The surface covered by this binder combined two helical stretches with neighboring loops, mixing nonpolar and charged side chains. It belonged to a MobA-like NTP transferase domain-containing protein from Neisseriaceae.

Target sequence: MNTPLLILCGGQSSRMGSPKPLLMFRGQTLIARQVHNALPCRPVWLAADHFRYPDTDGAAYLPDCLPGKQGALSAILPALLEAKRQGCAGLYVVSCDTLLLPEQLIALLDTAAEHPEFAQGITLLQDGGQLLPLLAHWSVSIAGSLHAAVESGNRRVQQFVRQQVHQTVPLPPEWAALCNFNTPEEFERAVQAASDHAEKQPAL

The starting design, a 77-residue minibinder: MSEAIEKFLELLEEVEKNPEKYEELEDELKEAFKKAAVEVFKKLGIDEEDIRIYIWIYINAGERAYYFERDLFKKYR

All structures and binding effects described here were computed, not measured. In each trial, a script made replacements in the working design, the best sequence up to that point, and the variant was compared against it.

## Trial 1: Positions 46, 50 and 68

Three replacements came together: I to L at position 46 in a loop, D to S at position 50 in helix 3, and F to Y at position 68 in helix 4. The starting design had no reliable placement on the target, so the old contacts were unknown.

The variant was a better predicted binder and became the working design. Its L46 lay against target R85, S50 hydrogen-bonded to target K84, and Y68 rested on target P63. Aromatic rings often pair well with proline, but no single replacement could be credited.

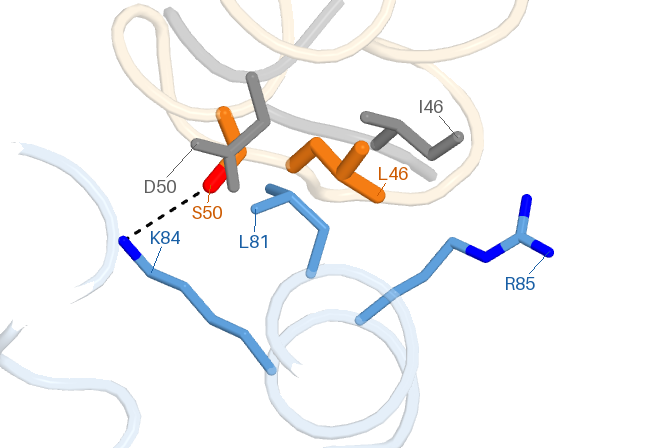
D to S at position 50 and I to L at position 46, with old side chains gray, new ones orange, and target L81, K84 and R85 blue. These views use one predicted model apiece and draw its polar contacts as dashes; the text counts only contacts that most of the models share.

## Trial 2: Position 69

E to T at position 69 replaced a helix 4 glutamate that only grazed target R85. This was computed to be strongly unfavorable and was dropped. The binder could no longer be placed with confidence. Losing a negative charge near arginine may have mattered, though so faint a contact hardly explained the size of the effect.

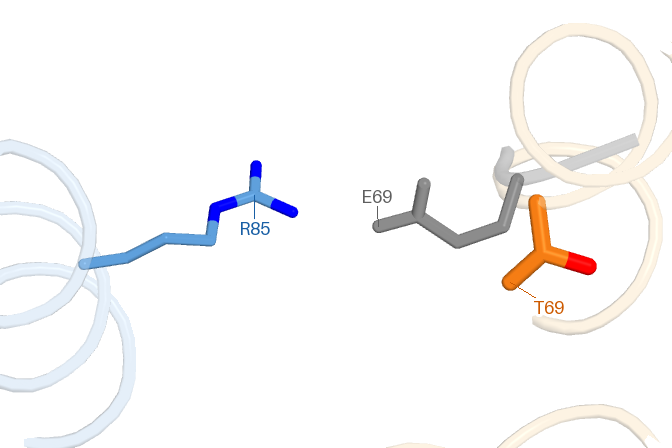
E to T at position 69, overlaid on the earlier pose beside target R85.

## Trial 3: Position 61

In helix 3, A to V at position 61 enlarged a residue that sat against target C65 and L66. Predicted binding was about the same, and alanine stayed. Valine only brushed the target loop from D64 to P67, while binder W56 gained contact with target L66, so small gains and losses may have canceled.

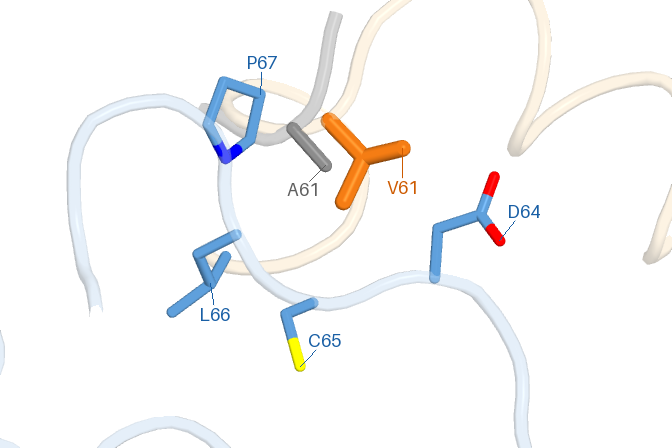
A to V at position 61, with target D64, C65, L66 and P67.

## Trial 4: Position 69 again

E to R at position 69 reversed the charge of the glutamate at the edge of target R85. The result was a far poorer predicted binder, and glutamate remained. No dependable binding arrangement emerged. Repulsion between arginines was possible, but neutral threonine had also fared badly, making loss of the glutamate the simpler explanation.

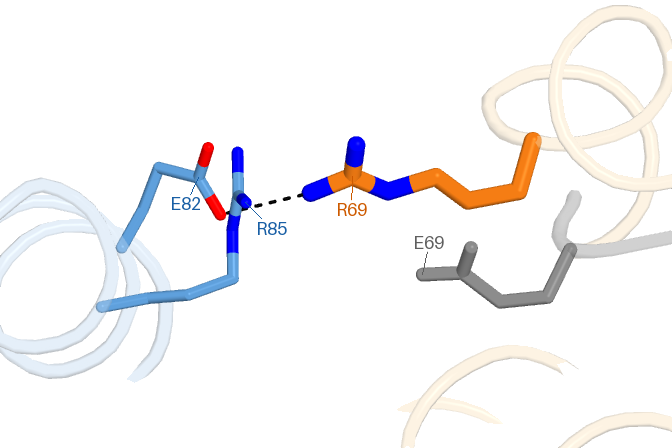
E to R at position 69, near target E82 and R85.

## Trial 5: Position 56

W to K at position 56 replaced a helix 3 tryptophan that lay across target H147, V150 and E151 and hydrogen-bonded to E151. The replacement was expected to hurt badly and was discarded. The variant's position on the target became uncertain. Lysine could in principle pair with glutamate, but its thin, flexible chain probably could not stand in for a broad ring.

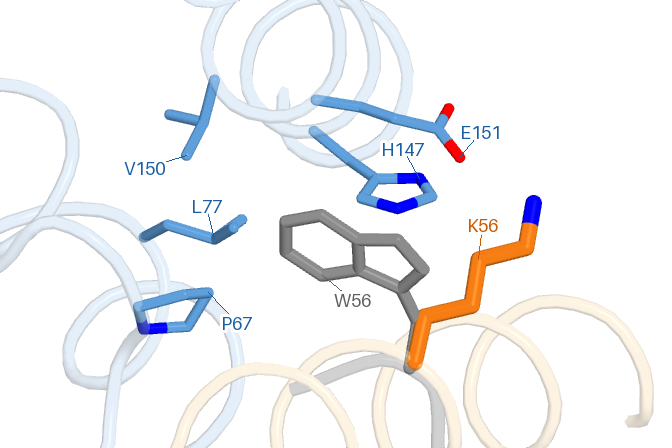
W to K at position 56, overlaid on the earlier pose with target H147, V150 and E151.

## Trial 6: Position 60

One helical turn along, N to K at position 60 changed a residue in light contact with target P67. The computed effect was roughly neutral, so the working design kept asparagine. Lysine skimmed target C65, L66 and P67, and binder W56 and I57 picked up target L66 and C65, respectively. Those uncharged neighbors presumably offered lysine little.

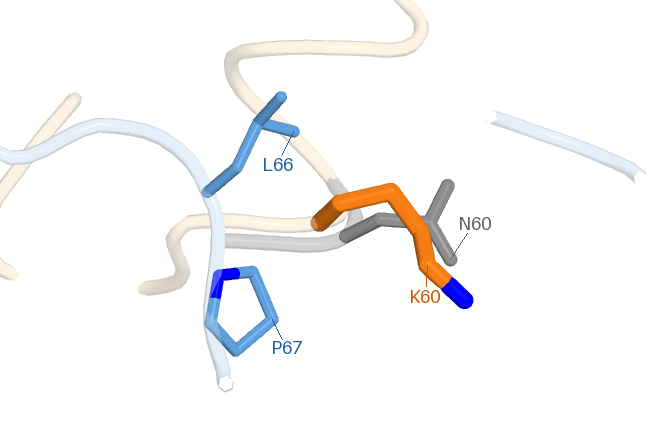
N to K at position 60, beside target L66 and P67.

## Trial 7: Position 68

Y to L at position 68 exchanged the ring resting on target P63 for a branched side chain. This made a poorer predicted binder, and tyrosine was retained. The complex could not be modelled reliably, hinting that nonpolar character alone was insufficient without tyrosine's flat face or reach.

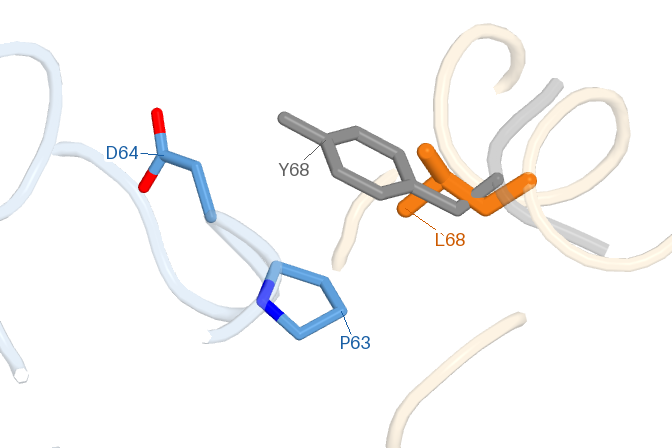
Y to L at position 68, with target P63 and D64.

## Trial 8: Position 50

S to R at position 50 replaced the serine hydrogen-bonded to target K84. It was computed to be unfavorable and was not kept. No trustworthy placement was found, but a long, positive side chain beside lysine could plausibly have caused both crowding and repulsion.

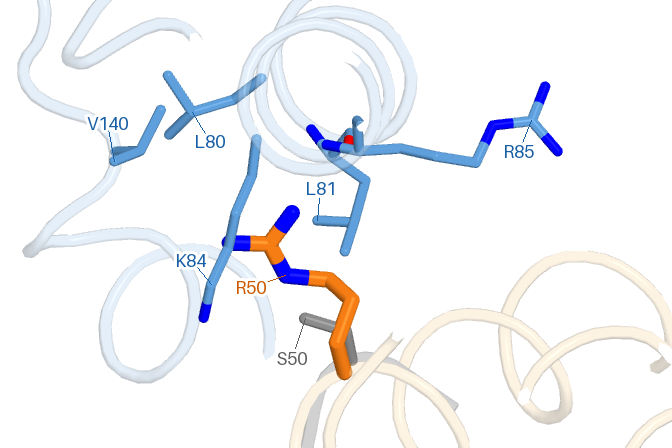
S to R at position 50, overlaid on the earlier pose near target L81, K84 and R85.

## Trial 9: Position 44

In helix 2, L to E at position 44 changed a leucine that just reached target R85. The replacement was expected to help and joined the working design. Glutamate formed a salt bridge with that arginine, supplying a charge match that likely explained the gain. Binder F41 also settled against target R85, and binder W56 and I57 against target C65.

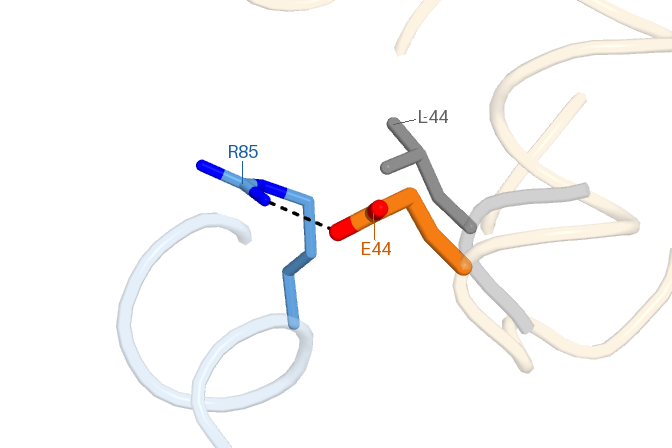
L to E at position 44, beside target R85.

## Trial 10: Position 41

F to Y at position 41 added a hydroxyl to the helix 2 ring lying against target R85. A better predicted binder resulted, and it was carried forward.

Tyrosine kept the same contact, so the local picture did not explain the gain. Elsewhere, binder R64 and Y68 met target H50, Y68 with a hydrogen bond, and binder E69 no longer sat close to the like-charged target E82. The benefit may have come from these shifts along helix 4.

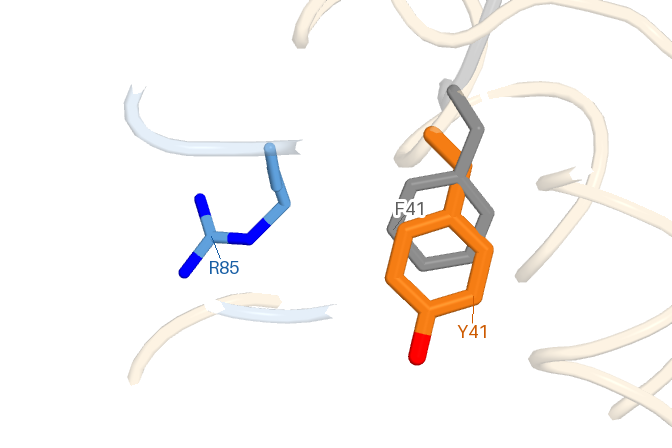
F to Y at position 41, with target R85.

## Trial 11: Position 47

D to F at position 47 replaced a loop aspartate that made a salt bridge with target K84. The change was computed to be highly unfavorable, and aspartate stayed. The binder lost its well-defined placement, probably because a bulky, uncharged ring could not provide the same pairing with lysine.

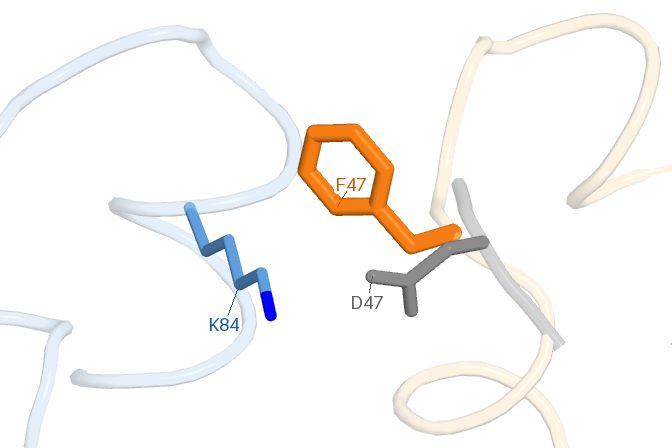
D to F at position 47, overlaid on the earlier pose beside target K84.

## Trial 12: Position 65

A to G at position 65 removed a helix 4 methyl group that lightly touched target H50 and P63. This was computed to be favorable, and glycine entered the working design.

Glycine itself made no lasting target contact. Binder E49 gained a salt bridge to target K84, binder I53 reached target A143, and binder W56 traded target C65 for L66, while binder E44 lost its bridge to target R85. Glycine usually destabilizes helices, so perhaps the extra room allowed a reseating that outweighed this cost.

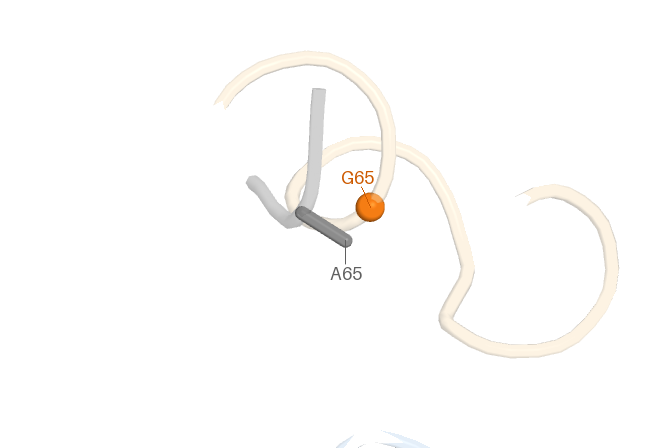
A to G at position 65, with the old binder overlaid on the new pose.

## Trial 13: Position 57

I to M at position 57 altered a helix 3 residue nestled against target C65 and L77. Predicted binding hardly moved, and isoleucine remained. Methionine kept both contacts and added target P78, but binder I53 lost target A143 and binder Y54 lost a hydrogen bond to the backbone of target E82. The patch appeared to accept either nonpolar side chain.

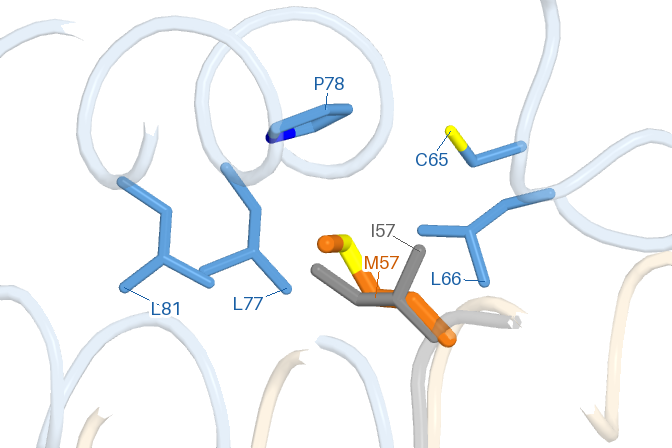
I to M at position 57, among target C65, L77 and P78.

## Trial 14: Positions 53, 56 and 60

Helix 3 received I to Y at position 53, W to N at position 56 and N to Y at position 60. The isoleucine had contacted target L77, L81, A143 and H147. The tryptophan had spanned target L66, K69, H147, V150 and E151, and the asparagine had grazed target C65 through P67.

Together, the replacements were expected to hurt severely, and none was kept. There was no convincing model of the complex. Losing tryptophan was a plausible cause given trial 5, but its effect could not be separated from that of the new tyrosines.

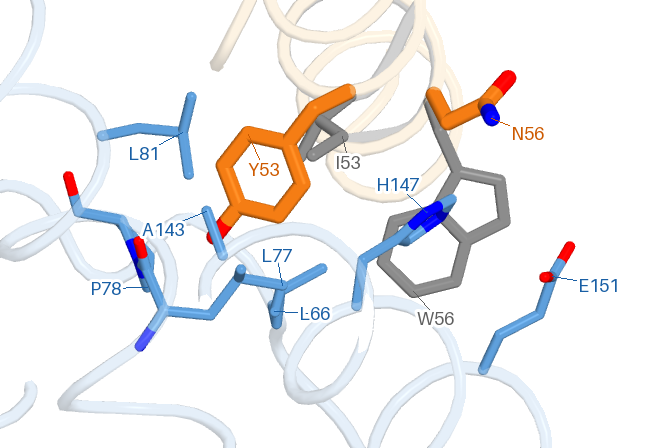
I to Y at position 53 and W to N at position 56, overlaid on the earlier pose with target L77, L81, H147 and E151.

## Trial 15: Position 61 again

A to V at position 61 returned, with the alanine now resting on target C65 alone. This time the variant was a poorer predicted binder and was set aside.

Valine contacted target P63 and C65. Binder E44 regained its bridge to target R85, but binder E49, I53 and W56 lost target K84, A143 and K69, respectively. Bulk tolerated in trial 3 may have fitted less well after the intervening replacements adjusted the interface.

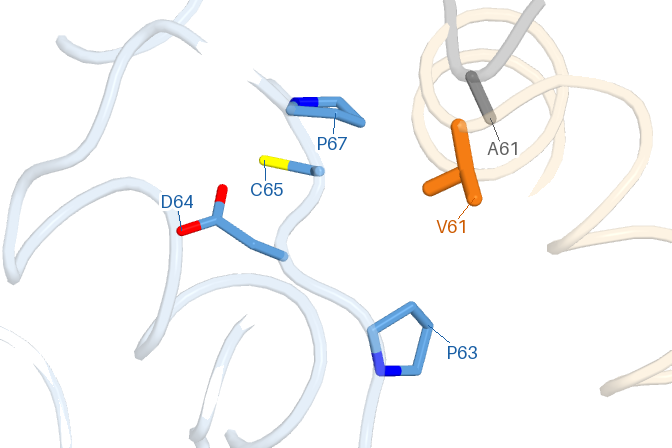
A to V at position 61, with target P63, D64, C65 and P67.

## Trial 16: Position 54

Y to A at position 54 cut back a helix 3 tyrosine that leaned on target L81 and R85. It had also hydrogen-bonded to target E82 and R85 and to the backbone of L81 and E82. The replacement was computed to be favorable and was adopted.

Alanine only brushed target L81. Binder E44 recovered its salt bridge to target R85 and binder W56 returned to target C65, although binder E49 lost target K84 and binder I53 lost target L77 and A143. The tyrosine may have competed with E44 for the arginine, and its hydrogen bonds may have offered little over bonds to water.

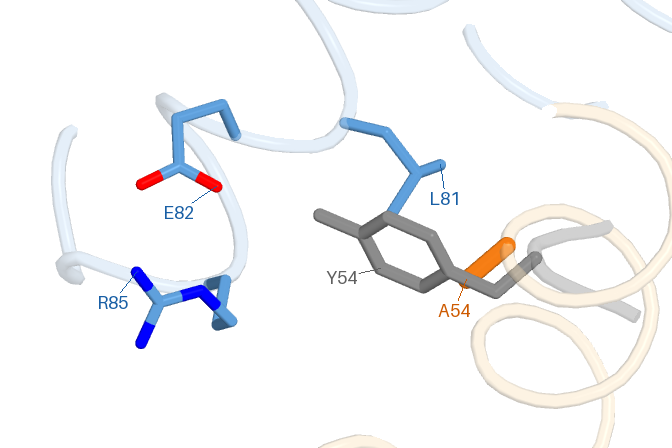
Y to A at position 54, near target L81, E82 and R85.

## Trial 17: Position 68 again

Y to M at position 68 replaced a tyrosine that by now lay on target L62 and P63 and hydrogen-bonded to target R52. This was expected to hurt, so tyrosine stayed. Methionine touched target P63 and C65 without that hydrogen bond, and among other shifts, binder Y58 lost its packing with target P63 and binder R64 with target H50. As with leucine, a nonpolar chain seemed an inadequate substitute for the ring.

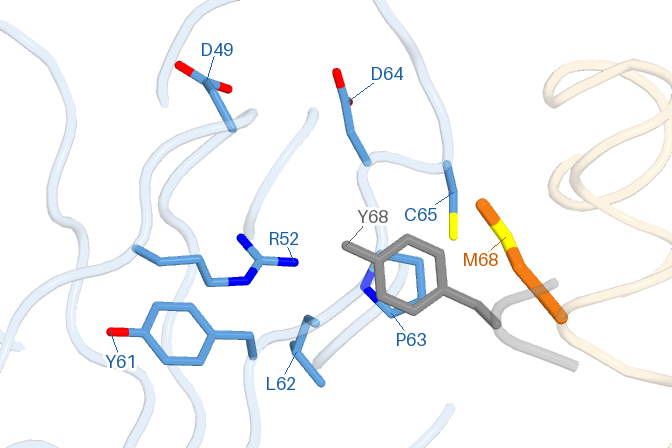
Y to M at position 68, with target R52, L62, P63 and C65.

## The final design and the target's preferences

The best design came from trial 16: MSEAIEKFLELLEEVEKNPEKYEELEDELKEAFKKAAVEVYKKEGLDEESIRIAIWIYINAGERGYYYERDLFKKYR

It carried Y41, E44, L46, S50, A54, G65 and Y68 as replacements. It was a far better predicted binder than the start, with a confidently modelled interface.

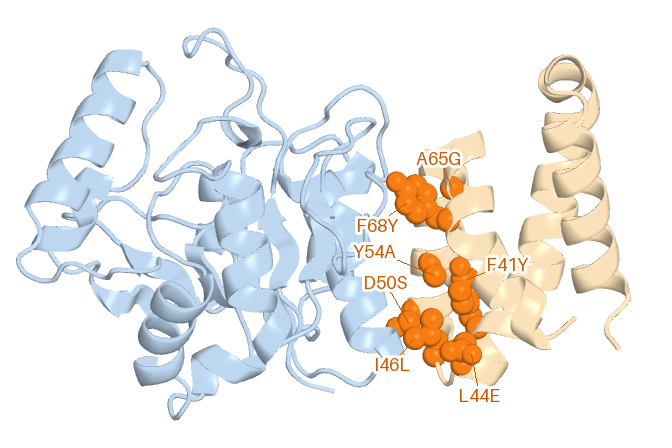
The final complex, with the target pale blue, the binder pale orange, and side chains differing from the start as orange spheres.

The predictions favored a nonpolar center on binder helix 3: I53 against target L81 and H147, isoleucine or methionine at 57 over target C65 and L77, and tryptophan at 56 across target H147, V150 and E151. The target loop around P63 suited the binder's aromatic Y58 and Y68, with Y68 also hydrogen-bonding to target R52 and binder R64 to target H50. Target K84 and R85 were best matched by acidic residues at binder positions 47 and 44 and a small polar serine at 50, with binder L46 and L72 lying against the arginine.

The predictions also favored tyrosine at 41, glutamate at 69, and small residues at 54, 61 and 65. They argued against giving up the rings at 56 and 68, removing the acids at 47 and 69, or placing arginine beside the target's positive patch.